# A helical minibinder against an archaeal TfoX domain

The target is a TfoX N-terminal domain-containing protein from Archaea, or possibly one domain of it. Its site combines strands and loops rich in methionine and aromatic side chains, bordered by lysines and arginines.

Target sequence: MKIPRPDKESVDLFQSLVPKDDRVTVRPMFGNISAFVNGNMFFGVFGNDLFVRLSSKGQLELLKNKGSSMLEPMKGKPMKDYVVLPNTWRARPETVRSWISKSLEWSSKLPPRKAKK

The starting binder, 67 residues long: MLSEEQKSEILKIFKPMPEHKMVFLYLFKNASAEELLNDPEFQQLIEEFREEEGEEAAEEVLRVLRQ

Predicted complex (target, then binder):
Amino acid sequence: MKIPRPDKESVDLFQSLVPKDDRVTVRPMFGNISAFVNGNMFFGVFGNDLFVRLSSKGQLELLKNKGSSMLEPMKGKPMKDYVVLPNTWRARPETVRSWISKSLEWSSKLPPRKAKK
Amino acid sequence: MLSEEQKSEILKIFKPMPEHKMVFLYLFKNASAEELLNDPEFQQLIEEFREEEGEEAAEEVLRVLRQ
Repeated sequence: MKIPRPDKESVDLFQSLVPKDDRVTVRPMFGNISAFVNGNMFFGVFGNDLFVRLSSKGQLELLKNKGSSMLEPMKGKPMKDYVVLPNTWRARPETVRSWISKSLEWSSKLPPRKAKK
Repeated sequence: MLSEEQKSEILKIFKPMPEHKMVFLYLFKNASAEELLNDPEFQQLIEEFREEEGEEAAEEVLRVLRQ
């Protein structure tokens, strides 16, 4: 299988940043890992990139930062609403947590999806 | 590599499932349908997908890959 896999540092960072909130579940995603609220993915790691799901306004705000881009696993096919956080922000976890919190707040209001336990 | 028609059909199946779409888009970039169908890790991925989303959805993905 040719799916990228996070290194140990990226997995550890993701886990340290997952909100401590009873609504949040974490699931492995074929060697990667993501967090869900009401069945909706809002935060994850894909390869060594951290990404968040955001409102349209949140996407525009985050994309102003150098190093941010739409999550695009295949060129020309961006994932709607999913934005990659700048890798330089690994040294600034409070900034990253702020964006994850924005993502959780917005995503918690999306229509719930079928629970998968 | 998969044809544009195969990609389009599979992406319609995954439209409500961004977590699966993310993974499959990456796979389609890097592998042919034959490579995926013969890969044990992909076979496991499909069985996990079948368990989560049902027999019909899983068989439709496989049908498209076998075109």

Helix 2 of the binder supplies most of the interface, touching target Phe30 and Phe46 and the loop from Leu71 to Met79. Helix 4 meets the target's N-terminus, Phe30 and several basic residues. All structures here are predicted, and the changes in binding are computed from them rather than measured. Each variant is built on the current lead, initially the starting design.

## Helix 2 and the start of helix 4

According to the prediction, the E19N+Y26E variant binds far worse than the starting design. Binder Glu19 originally pairs with target Arg113 and lies against Met29, Phe36 and Met41, while binder Tyr26 covers target Ile3, Pro4 and Phe46. The variant cannot be placed reliably. A carboxylate facing that nonpolar patch is a plausible cost, but its effect cannot be separated from that of Asn19.

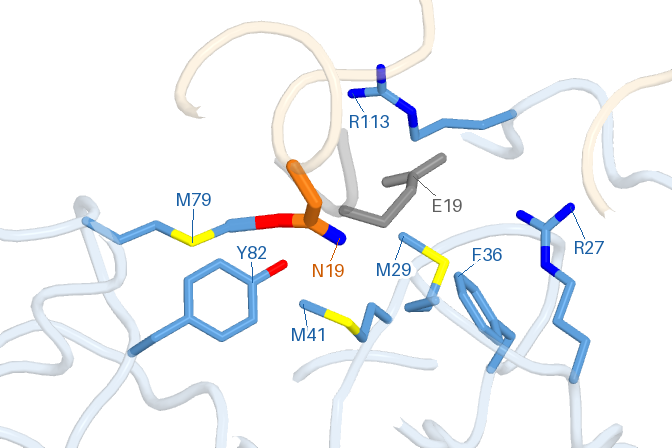
E19N, with the old side chain gray, the new one orange and target residues, including Met29, Met41 and Arg113, blue. Only one of the repeated predictions is pictured each time, with dashes for its possible hydrogen bonds; some don't hold up in repeat predictions, and the text doesn't count them.

After N30Y+E41M, the binder is expected to lose affinity. Its loop residue Asn30 has no steady partner, whereas Glu41 touches target Met1 and forms a salt bridge with Arg5. Methionine cannot keep that bridge, though without a trustworthy model of the complex either substitution could be responsible.

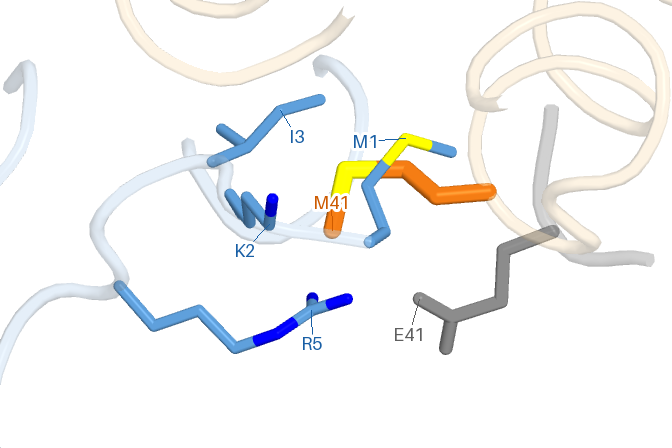
E41M laid onto the earlier design's pose, near target Met1, Ile3 and Arg5.

With H20Y+E41W applied, predicted binding is about the same. Binder Tyr20 rests on target Phe30, as the histidine does, and Trp41 trades the bridge to target Arg5 for contact with Ile3 while keeping Met1. Binder Ala31 also reaches Met1, and Lys7 leaves target Met74. Gains and losses may roughly cancel, and the starting design remains the current lead.

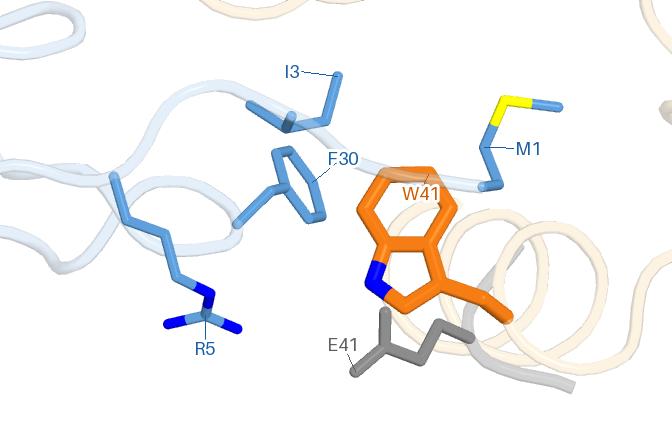
E41W beside target Met1, Ile3, Arg5 and Phe30.

The Y26V variant is predicted to bind much like the current lead. Valine keeps the tyrosine's partners, target Ile3, Pro4 and Phe46, and adds Pro73, while contacts elsewhere shift in both directions. This suggests that a smaller nonpolar side chain can serve here without the ring or hydroxyl. Tyr26 stays in the binder.

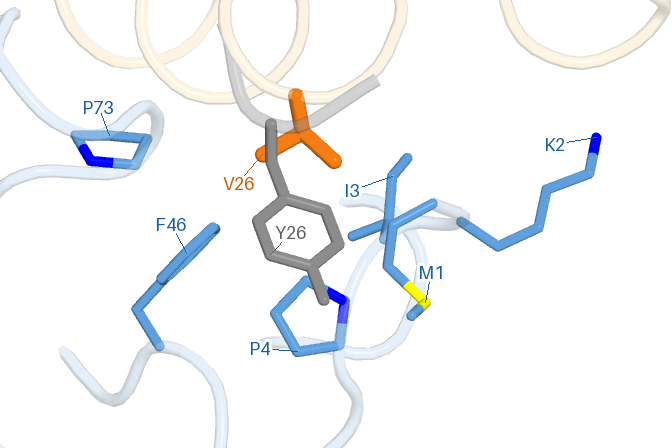
Y26V among target Ile3, Pro4, Phe46 and Pro73.

## The end of helix 2 and the binder's loops

After F28S, the binder shows a computed gain in affinity. Both the old and new side chains only graze target Met74, and the new contacts appear elsewhere: binder Glu4 pairs with target Lys77, binder Met17 meets target Arg113, and binder Glu41 hydrogen-bonds to the backbone of target Ile3. Removing the bulky ring may let the helices settle differently on the site. This variant becomes the current lead.

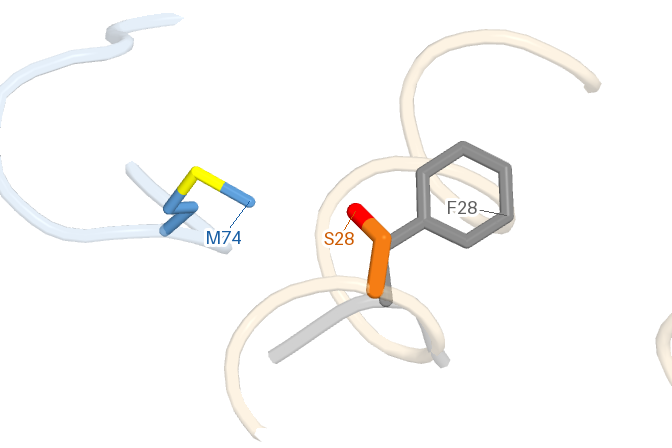
F28S next to target Met74.

With A31I+L36A applied, binding is presumably reduced. Neither binder position, 31 in a loop or 36 in helix 3, touches the target steadily before or after, so the contacts offer no explanation. A disturbance of the binder's own packing is one possibility.

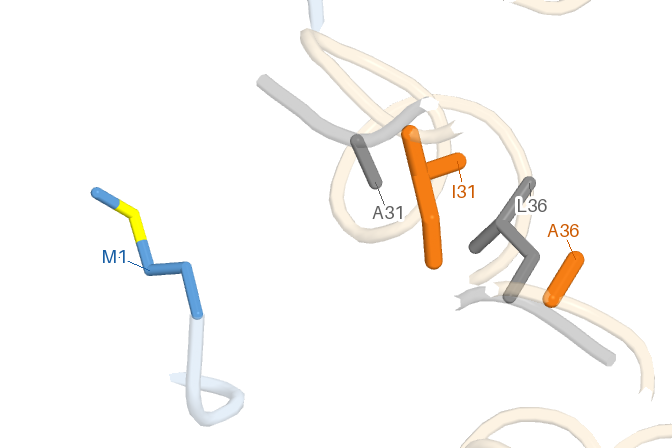
A31I+L36A, shown with target Met1.

In the prediction, Y26R+K29E binds worse than the current lead. Binder Arg26 keeps target Phe46 but gives up Ile3 and Pro4, and binder Glu29 merely brushes target Pro73 and Met74, where the lysine lies against Met74. Binder Val23 loses target Ile3, and Glu41 loses its hydrogen bond there. Charge at position 26 may loosen the hold on the target's N-terminus, although Glu29 could contribute.

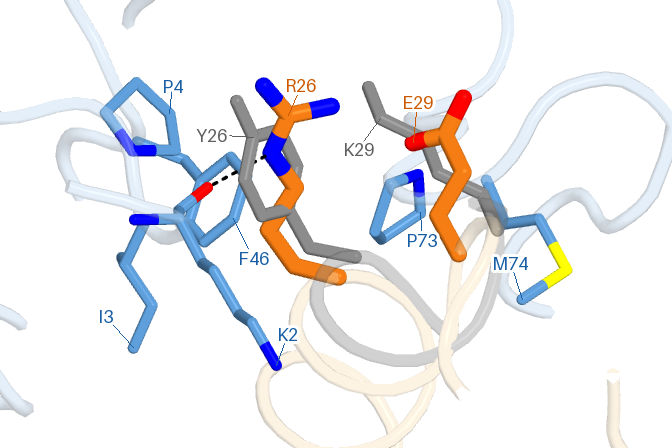
Y26R+K29E with target Ile3, Pro4, Phe46, Pro73 and Met74.

After D39M+E41W, modelled affinity falls. Binder Met39 makes fuller contact with target Met1 than the aspartate does, and Trp41 spans target Ile3 and Phe30. However, the backbone hydrogen bond to Ile3 disappears, as does binder Val23's contact with that residue. The added nonpolar surface apparently fails to make up the difference.

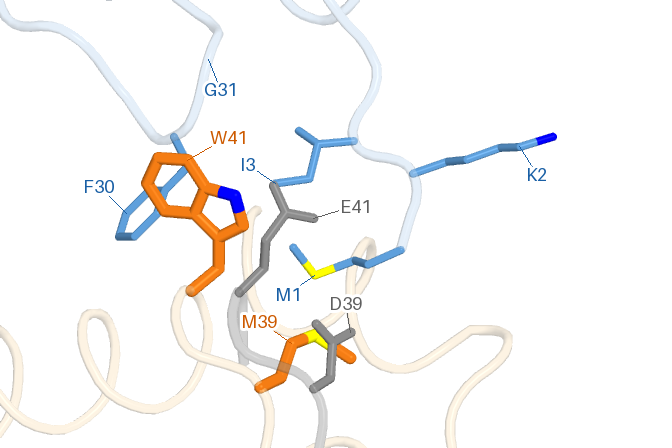
D39M+E41W near target Met1, Ile3 and Phe30.

With L27Y+K29I applied, predicted binding is greatly reduced. In the current lead, Leu27 sits against target Ile3 and Lys29 against target Met74, so this end of helix 2 engages two separate loops. No dependable arrangement emerges for the variant. The larger tyrosine or the branched isoleucine may fit poorly, but that remains conjecture.

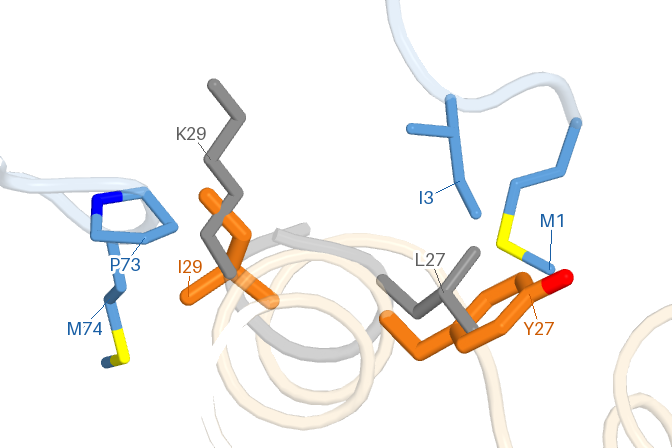
L27Y+K29I with target Met1, Ile3, Pro73 and Met74.

## The hydrophobic centre and its rim

The E19I+E41F variant is computed to bind far worse than the current lead. It removes binder Glu19, which by now bridges to target Arg27 as well as Arg113, and the carboxylate at position 41 that bonds to the backbone of target Ile3. Neither replacement can make those polar interactions, and the modelled complex is too uncertain to show what they do instead.

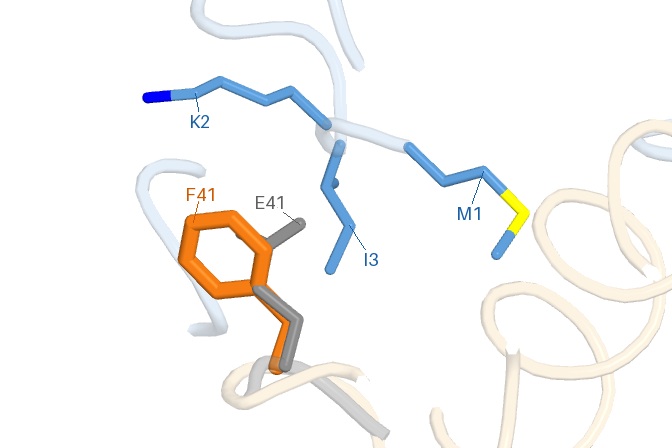
E41F superimposed on the earlier design's pose, beside target Met1, Lys2 and Ile3.

After M22L+A31F, a large loss in affinity is expected. Binder Met22 reaches into a cluster of target Phe46, Phe51, Leu71 and Met79, while binder Ala31 has no stable contact. Leucine is also hydrophobic, so any penalty from it probably concerns shape. A large ring in the binder's loop could equally be the trouble, and there is no reliable structure to settle the matter.

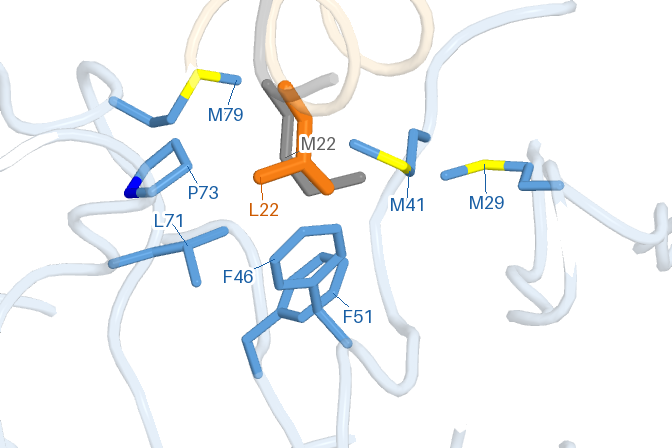
M22L among target Phe46, Phe51, Leu71 and Met79.

With K29S+E41R applied, binding is presumably much weaker. Binder Ser29 no longer touches target Met74 and only skims Lys2. Binder Arg41 leaves target Ile3 for Phe30 and brings its positive charge close to target Arg5. Repulsion and lost packing seem to outweigh new salt bridges from binder Glu48 and Glu52 to target Arg27 and Lys116, respectively.

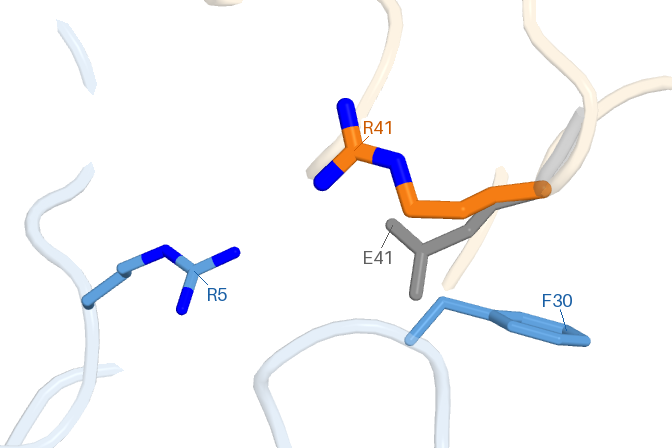
E41R near target Arg5 and Phe30, with the old binder laid onto the new pose.

According to the prediction, N30S binds about as well as the current lead. Either small polar side chain makes only glancing contact with target Met1, consistent with a peripheral role. Binder Met22 and Val23 lose target Leu71 and Ile3, respectively, at no evident cost. The substitution is not carried forward.

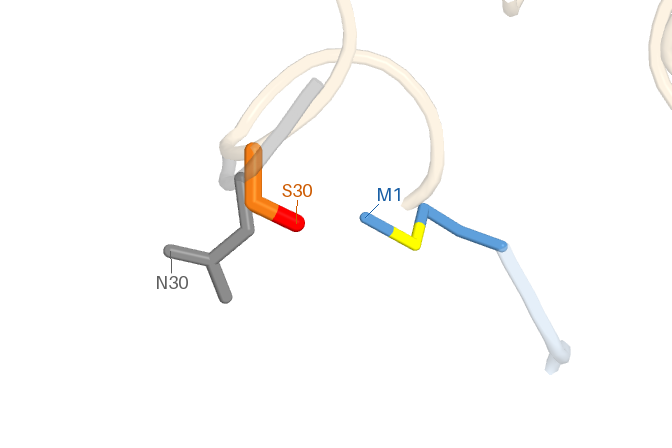
N30S beside target Met1.

After K29E+E41D, the binder shows a predicted loss in affinity. Its Glu29 stays on target Met74 and adds a hydrogen bond to the backbone of Lys75. Binder Asp41 still touches target Ile3 but no longer bonds to its backbone, and binder Val23 loses Ile3. Aspartate may be too short for that bond, although the charge reversal at 29 could also matter.

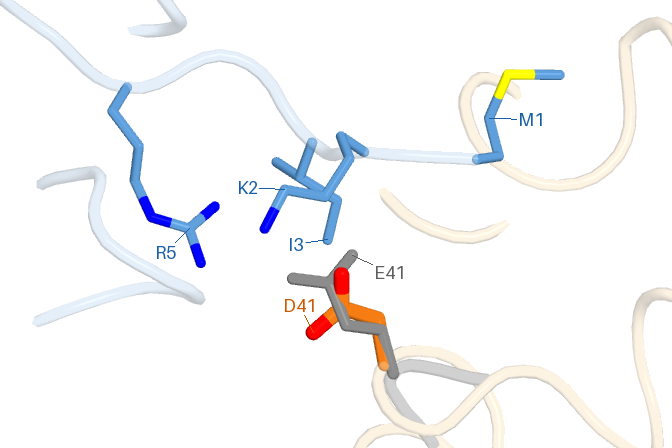
E41D with target Met1, Lys2, Ile3 and Arg5.

With E19F+E51N applied, computed binding is enhanced. Binder Phe19 gives up the salt bridges to target Arg27 and Arg113 and the contact with Phe36, keeps Met29 and Met41, and adds Phe30 and Asn32. Binder Met22 also gains target Pro73. Binder Asn51 only grazes target Lys116 and Lys117, where the glutamate has no steady partner. An aromatic ring suits a methionine-rich surface, making Phe19 the likelier contributor, but neither substitution is tested alone. Both enter the current lead.

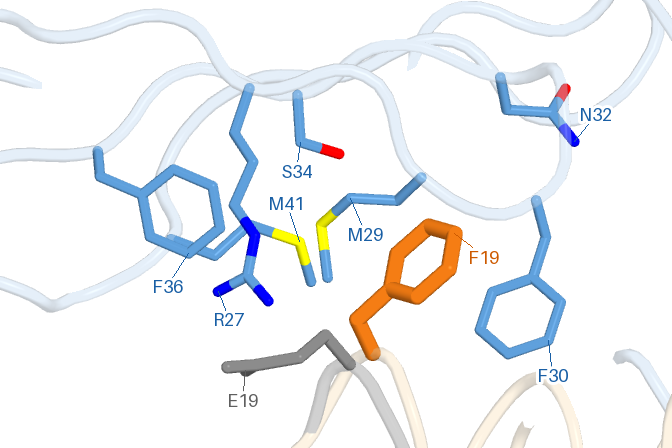
E19F among target Met29, Phe30, Asn32 and Met41.

The M22I+S28A variant is predicted to bind better than this new lead. Binder Ile22 keeps target Phe46, Leu71, Pro73 and Met79 but releases Phe51, which binder Phe19 now reaches. Binder Pro18 gains target Met41, while Lys29 loses a hydrogen bond to the backbone of target Pro73. Ala28, like serine, hardly meets target Met74, but alanine generally favors a helix. Better shared packing, a steadier helix 2 or both could explain the result, and the pair is carried forward.

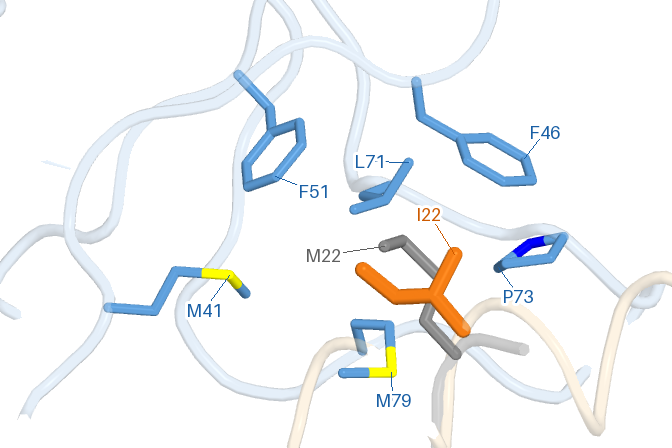
M22I with target Phe46, Phe51, Leu71, Pro73 and Met79.

## Along the target's Pro73 to Met79 loop

After A28L+K29M, modelled affinity drops sharply. Binder Ala28 lies at the fringe of target Met74, and Lys29 rests against it. The variant has no convincing bound structure. A penalty for bulk at 28 would agree with the results for phenylalanine, serine and alanine, but the lysine's charge is lost at the same time.

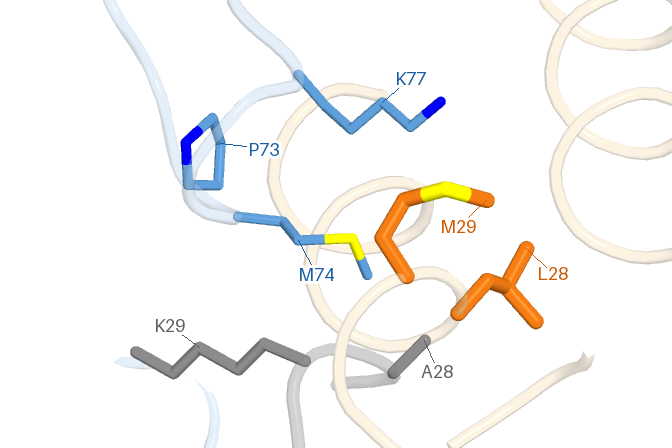
A28L+K29M placed on the earlier design's pose, near target Pro73, Met74 and Lys77.

With E4W applied, binding is expected to be much weaker. Glu4, on binder helix 1, forms a salt bridge with target Lys77, whereas tryptophan finds no lasting partner. Binder Leu11 now touches Lys77, and Glu41 loses target Lys2. This single substitution suggests that the charge pair matters, though tryptophan might also disturb helix 1.

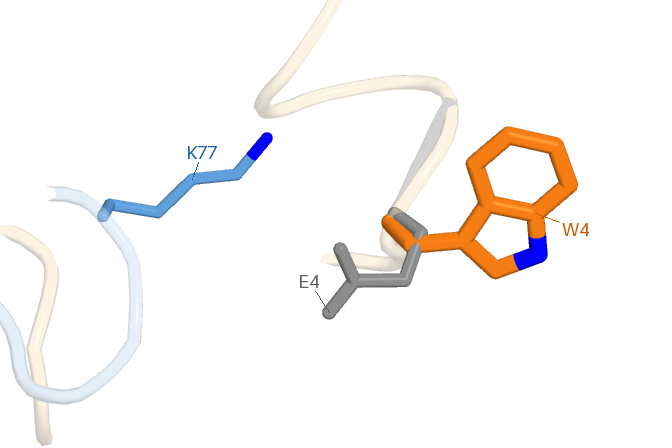
E4W and target Lys77.

In the prediction, I22L+Y26R binds far worse than the current lead. Binder Ile22 and Tyr26 share target Phe46, with the isoleucine extending to Leu71, Pro73 and Met79 and the tyrosine to Met1, Ile3 and Pro4. The variant's placement is uncertain. Both replacements also appear in earlier unfavorable pairs, which fits a shape mismatch at 22 or a misplaced charge at 26 without establishing either.

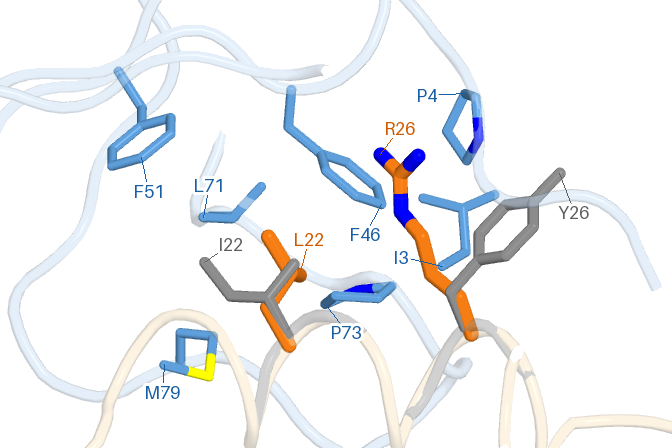
I22L+Y26R overlaid on the earlier design's pose, with target Ile3, Pro4, Phe46, Leu71 and Met79.

## The whole interface

The best design overall is the M22I+S28A variant, which differs from the start by E19F+M22I+F28A+E51N. It is predicted to bind far better than the starting design, and its interface is modelled with confidence.

Final sequence: MLSEEQKSEILKIFKPMPFHKIVFLYLAKNASAEELLNDPEFQQLIEEFRNEEGEEAAEEVLRVLRQ

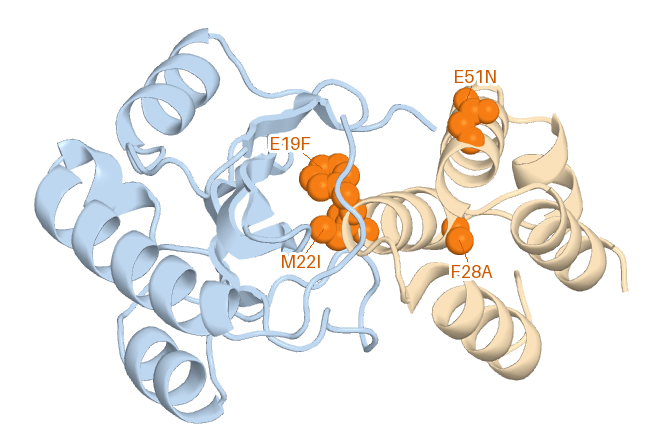
The final complex, with the target pale blue, the binder pale orange and the side chains that differ from the start as orange spheres.

The predictions favor a binder whose helix 2 presents a closely fitted nonpolar face. The preferred combination has phenylalanine at 19 against target Met29, Phe30, Met41 and Phe51, and isoleucine at 22 between target Phe46 and the Pro73 loop, supported by binder Pro18, Val23, Leu25 and Leu27. Position 26 accepts tyrosine or valine, and position 28 does best when small.

Around that face, the predictions favor keeping binder Glu4 opposite target Lys77, Lys29 along target Met74, and Glu41 at the target's N-terminus, although tryptophan at 41 is tolerated in one pairing. They argue against tryptophan at 4 and bulk at 28. On the weaker evidence of paired substitutions, they also discourage charge at 26, leucine at 22, a positive side chain near target Arg5, and large hydrophobic residues added to the binder's loops.